User: The target is the [ribosomal protein bS18]-alanine N-acetyltransferase of Pseudidiomarina: MSTVKIVQLSNWHEQIAMIENTAAVVPWSRNNLRSCFNAGYQNFGAMTADGNIVGFIIVQQYLRDEWTIMDVAVAPSFQRQGIGNDLVRQVTAAADLAQAEIILEVRESNQAAQQLYDRAGFNQIGKRKEYYPNSDGSREAAIVMSRKPQSI

The starting minibinder is: MSIEEELEEVIELFESGEITFNEVFELLAELYEEADEEDEELAEEVLDYFRFFRPLHFKYGFDFN

Here is the predicted structure of the unmutated complex.
């Protein structure tokens, strides 16, 4: 059982950039992350009782019927406690209510995230060669996955 | 202005640097909803452009405002 609650994040929190910088292979810039805090996105955080954000998920919703998980990260010291699953479940529940499909990309090497998405009802629909940058200057393929909404 | 002309304008504005990725997504989503009411084939074209821009956000790491 997670020690945190999943909450909607309407405003920017600097802890989001801190989590991204410690959890991501090649982190998004602070400006890119911050740009996702507008009406076209619905974002969630994992919040401790102290009010600290220890995980987040960025969901683009410009299209009513087809959303995109743009990014998901959990602070390293809070990983492997089911927080990533709780964040994704919040999104899939919202998508089922809205009857929206979800699309995402995930690093080919990130099998843990791929298994998490598979368990949440996502299926691989494609692959993008040389998509994600690596810190050494090489690039890695993305697995493209989608999830159809379930009946409520 | 026709939906086709608006679509062309969105592309031109992005290419000139006058609008951001998030503004592209917002404008294309609005065009998609408008086209979806009138012309399924045109709506699919607009959606194809939306889906074209979506992965560019991650691939090139551009700043967005």
């Amino acid at each position: 059982m997670s020690t945190v609650k999943i909450v909607q994040l309407s405003n920017w929190h600097e802890q989001i950039a801190m989590i991204e910088n410690t959890a991501a292979v090649v982190p998004w810039s602070r400006n890119n992350l911050r740009s996702c805090f507008n009406a076209g996105y619905q974002n969630f955080g994992a919040m401790t009782a102290d009010g600290n954000i220890v995980g987040f998920i960025i969901v683009q919703q410009y299209l009513r019927d087809e959303w995109t998980i743009m990014d998901v990260a959990v602070a390293p010291s809070f990983q492997r406690q089911g927080i990533g699953n709780d964040l994704v479940r919040q999104v899939t529940a919202a998508a089922d209510l809205a009857q929206a499909e979800i699309i995402l990309e995930v690093r080919e090497s990130n099998q843990a995230a791929q298994q998490l998405y598979d368990r949440a009802g996502f299926n691989q629909i494609g692959k993008r060669k040389e998509y994600y940058p690596n810190s050494d200057g090489s690039r890695e393929a993305a697995i493209v996955m989608s999830r159809k909404p379930q009946s409520i | 202005m026709s939906i086709e002309e608006e679509l062309e304008e969105v592309i031109e504005l992005f290419e000139s640097g006058e609008i951001t990725f998030n503004e592209v997504f917002e404008l294309l989503a609005e065009l998609y909803e408008e086209a979806d009411e009138e012309d399924e084939e045109l709506a699919e074209e607009v959606l194809d452009y939306f889906r074209f821009f979506r992965p560019l956000h991650f691939k090139y790491g551009f700043d967005f405002n």

Where do they meet?

Advisor: The binder's second helix lies against target Y41 and Y62. Its third runs from target L63, past E66, T68 and M70, to W28, N32 and Y131. All structures and binding outcomes here are computed, not measured. Each variant is compared with the baseline, the best design so far, and only edits that improve on it carry forward.

User: I only have budget for variants that improve binding. Does F62→A qualify?

Advisor: It doesn't; predicted binding is flat. Binder F62 hydrogen-bonds to target N32 through its backbone, which alanine does equally well. The ring appears dispensable in this pose.

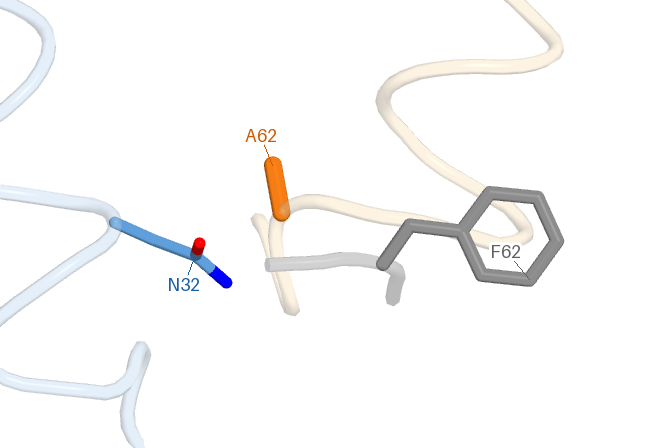
F62→A near target N32, with the old side chain gray, the new one orange and target residues blue. Here and below, any dashes link polar atoms that lie close in one sampled model; only those that persist from model to model count as bonds in the text.

User: Does E33→Q with F50→I hurt binding?

Advisor: Yes, predicted binding falls sharply. Binder E33 grazed target R64, and F50 packed against target Y62 and L63. The variant has no reliable pose, so its contacts can't tell us which edit is responsible.

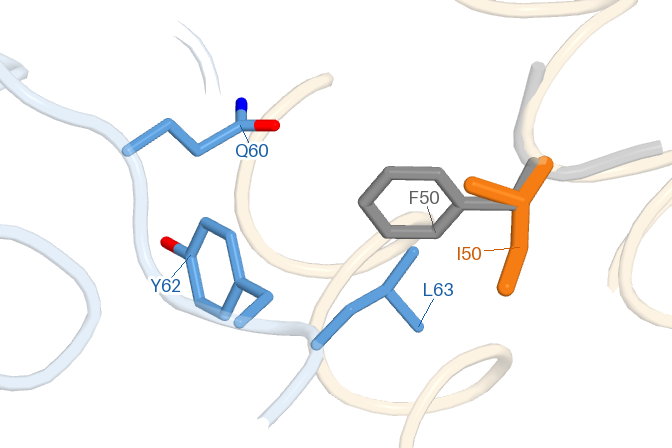
F50→I overlaid on the earlier pose, with target Q60, Y62 and L63.

User: I need a binder at least as good as the baseline. Does E26→V clear that bar?

Advisor: No, it is predicted to fall short. Valine still rests on target Y62, but binder N22 stops packing against target Y41, and binder P55 against target R128. The longer, helix-friendly glutamate may seat the second helix better.

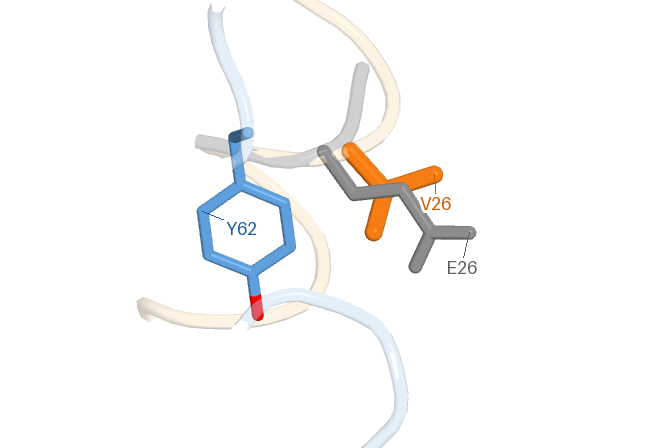
E26→V beside target Y62.

User: Does Y32→K with P55→D earn a place in my budget?

Advisor: It does; predicted binding goes up, making this the baseline. Binder position 32 merely trades a graze of target L63 for one of D65. At 55, proline's contacts with target R128 and Y131 give way to a salt bridge with R128, though the aspartate also nears negatively charged target E105. The bridge may help, but neither edit is tested alone.

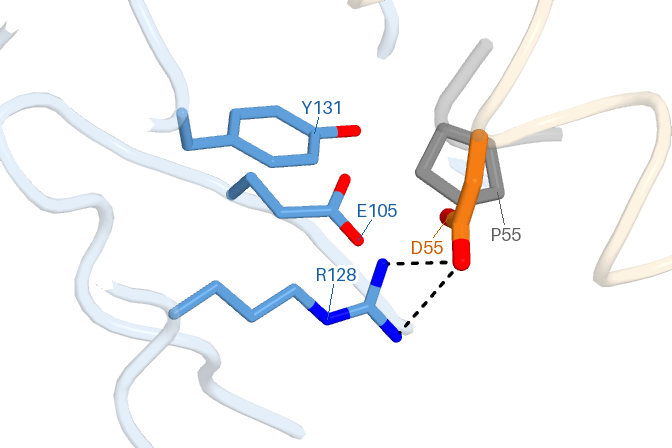
P55→D among target E105, R128 and Y131.

User: Does F62→Y harm binding?

Advisor: No, predicted binding is essentially unchanged. In this baseline, binder F62 has no lasting target contact, and tyrosine only brushes target N32, so its hydroxyl seems to add little.

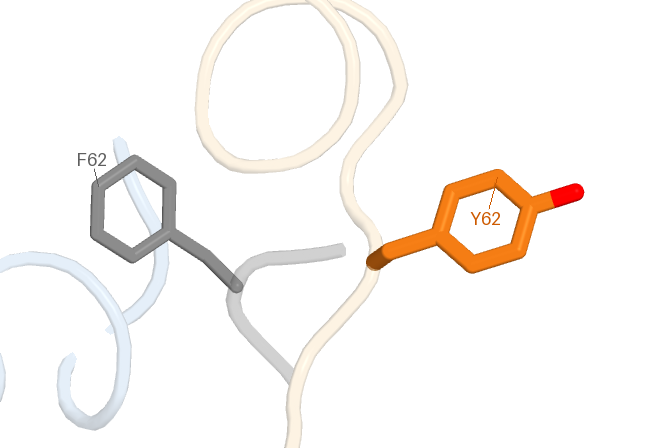
F62→Y, with the old binder overlaid on the new pose and no target residue close enough to draw.

User: Does F58→Y at least match the baseline?

Advisor: No, it is expected to bind less well. Tyrosine keeps the ring's packing on target W28, M70 and Y131, adds E105 and Y132, and hydrogen-bonds to Y132 and the M70 backbone. These gains don't explain the decline; perhaps burying the hydroxyl costs more than its bonds repay.

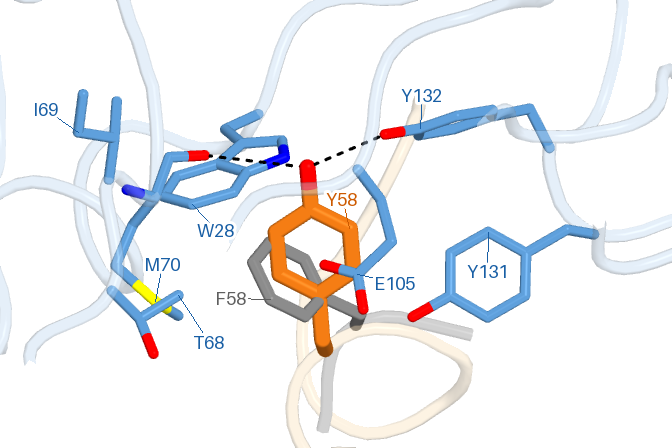
F58→Y with target W28, M70, E105, Y131 and Y132.

User: Does F62→V qualify as an improvement?

Advisor: It doesn't; modelled binding stays level. Neither side chain holds a steady target contact, consistent with a tolerant position in this pose.

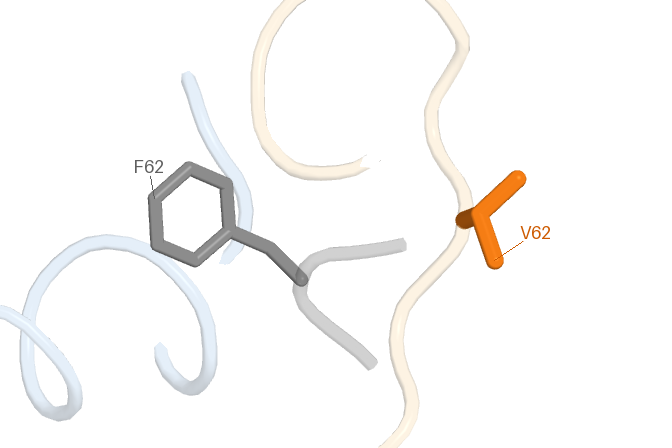
F62→V, with the old binder overlaid on the new pose and no target residue near enough to show.

User: Does F25→V hurt?

Advisor: Yes, badly, in the prediction. Valine still touches target Y62, but binder N22 loses a hydrogen bond to that tyrosine, while gaining one to target S35. A small branched side chain probably can't replace the ring's broad support.

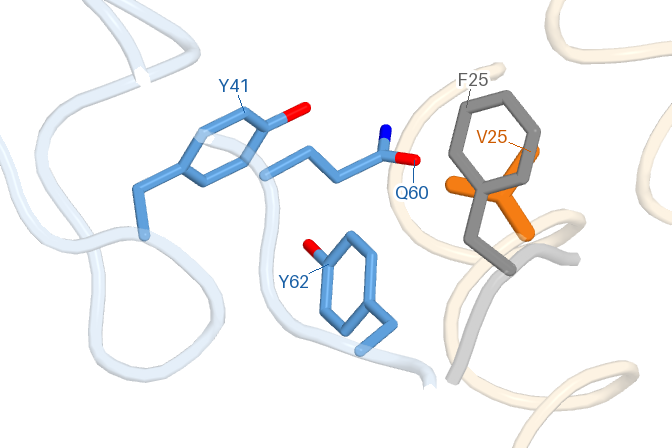
F25→V near target Y41, Q60 and Y62.

User: Does L47→M with D55→S clear the baseline's bar?

Advisor: No, its predicted binding is weaker. Methionine packs on target L63 as leucine did, while serine gives up the salt bridge to target R128 and just skims Y131. Losing the charge is a plausible cause, but two residues change and the pose moves.

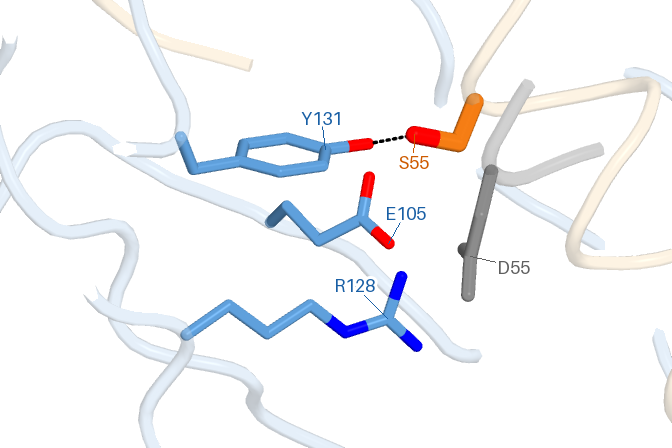
D55→S with target E105, R128 and Y131.

User: Is K59→R worth my budget?

Advisor: Yes, predicted binding rises, and it becomes the baseline. Arginine packs on target Y131 as lysine did, despite lying near positively charged target R139. The benefit may be indirect: binder F58 trades target M70 for Y132, binder F62 reaches target V26, and binder G61 forms a backbone hydrogen bond with target S29.

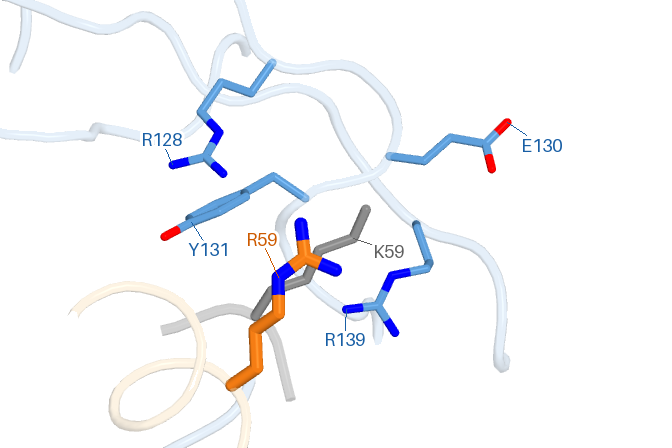
K59→R beside target R128, E130, Y131 and R139.

User: Does F25→M weaken binding?

Advisor: Yes, the predicted loss is large. Methionine still meets target Y62, but the pose shifts, binder N22 stops packing on Y62, and the new contacts with target Y132 and S29 disappear. Hydrophobicity alone seems insufficient here.

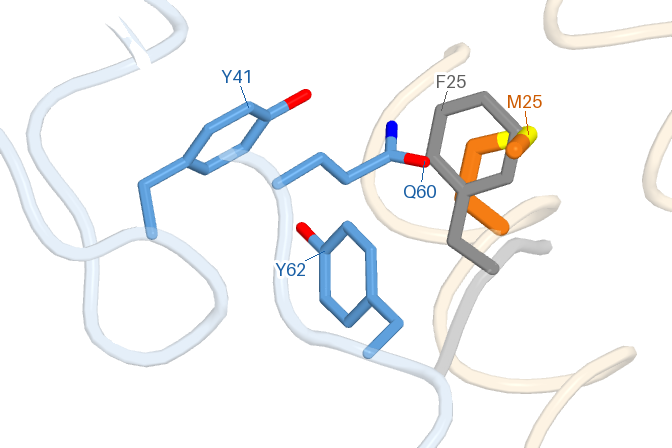
F25→M near target Y41, Q60 and Y62.

User: Does F25→T with F64→L hold the baseline's level?

Advisor: No, it is predicted to fall far short. Threonine touches target Y62, yet binder N22 again loses its packing there. Leucine gives up only F64's faint contact with target S29. The other edits at 25 make the missing ring the likelier cause.

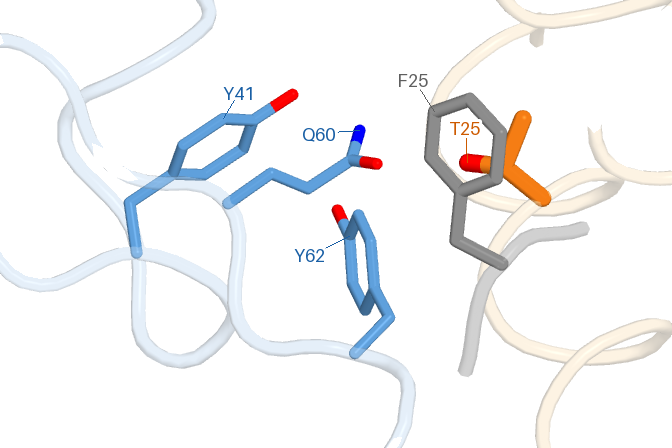
F25→T near target Y41, Q60 and Y62.

User: Does F50→L make my budget?

Advisor: It doesn't; predicted binding drops steeply. Phenylalanine spans target Y62 and L63, whereas leucine reaches only L63. Binder R54 also switches its salt bridge from target E66 to E105. The ring may hold this stretch in position, which would fit the earlier F50→I variant too.

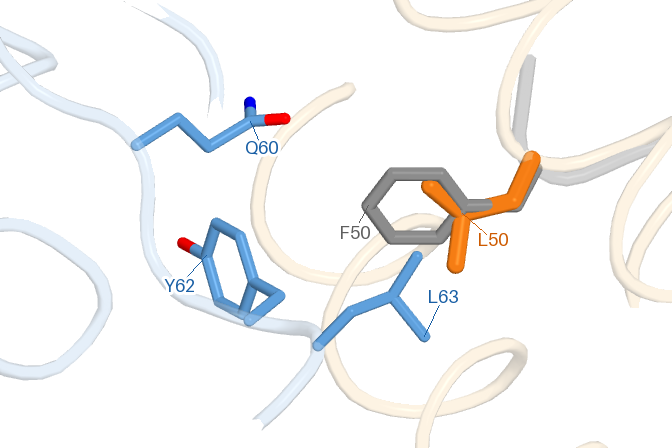
F50→L with target Q60, Y62 and L63.

User: Does F25→N with F62→V hurt binding?

Advisor: Yes, computed binding is much weaker. Asparagine stays against target Y62, but the pose moves and binder N22 loses contacts with target Y41 and Y62. Binder F62 now packs on target V26, P27, W28, Y132 and P133, all of which valine loses. Its earlier tolerance may no longer apply, so either edit could contribute.

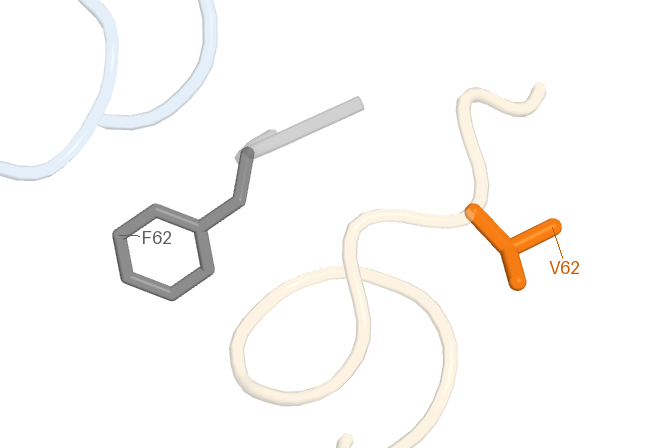
F62→V, with the old binder overlaid on the new pose and no target residue within drawing range.

User: Is R54→N at least as good as the baseline?

Advisor: No, it is predicted to be far worse. Arginine forms a salt bridge with target E66 and both hydrogen-bonds to and packs against T68. Asparagine offers just a hydrogen bond to target Q60, apparently lacking the necessary reach and charge.

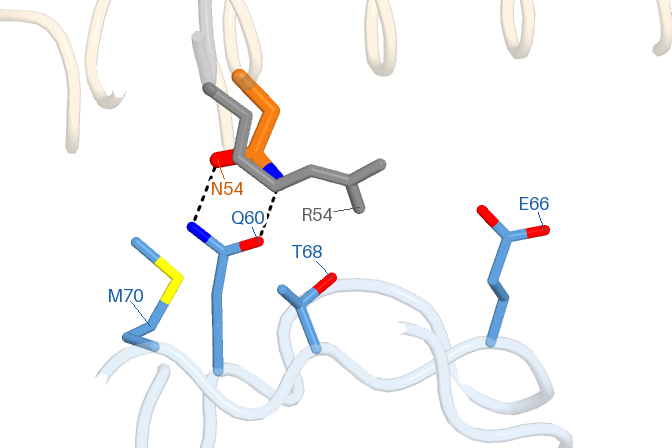
R54→N among target Q60, E66, T68 and M70.

User: Does F52→E with H57→F qualify for my budget?

Advisor: It qualifies; predicted binding goes up, and both edits carry forward. Binder position 52 has no steady target contact either way. Histidine hydrogen-bonded to target N32 and S35; phenylalanine packs against W28, N32, C36 and M70, with a backbone bond to N32. Binder F58 also regains target M70. Filling this largely hydrophobic patch probably helps, though the edits aren't separated.

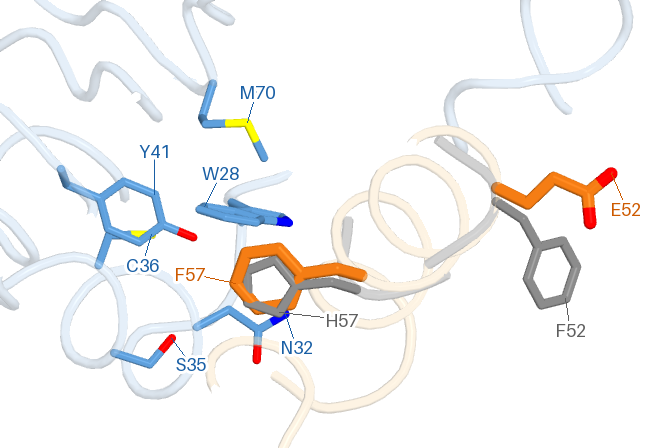
H57→F and F52→E, with target W28, N32, S35, C36, Y41 and M70.

User: Which design is best overall?

Advisor: The one carrying Y32→K, F52→E, P55→D, H57→F and K59→R. It is predicted to bind far better than the start, with a confidently modelled interface: MSIEEELEEVIELFESGEITFNEVFELLAELKEEADEEDEELAEEVLDYFREFRDLFFRYGFDFN

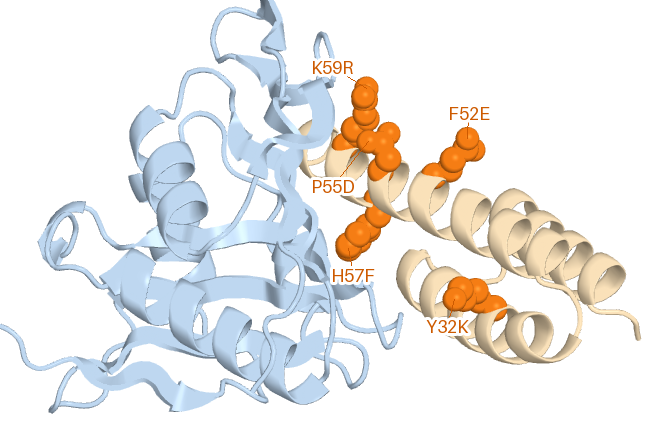
The final complex, with the target pale blue, the binder pale orange and changed side chains as orange spheres.

User: What does this target want from a binder?

Advisor: The predictions favor phenylalanines at binder 25 and 50 against target Y62, with E26 alongside and N22 hydrogen-bonding to target S35, Y41 and Y62. They favor a long, positive side chain at binder 54 for target E66 and T68, and phenylalanines at 57 and 58 around target W28 and M70. Binder R59 and D55 sit against target Y131; the aspartate ends up hydrogen-bonding there rather than pairing with R128. Binder F62, initially replaceable, finally covers target V26 through W28, Y132 and P133.

They argue against non-aromatic replacements at 25 or 50, valine at 26, a short neutral residue at 54, and a hydroxyl on the ring at 58, even though it adds contacts.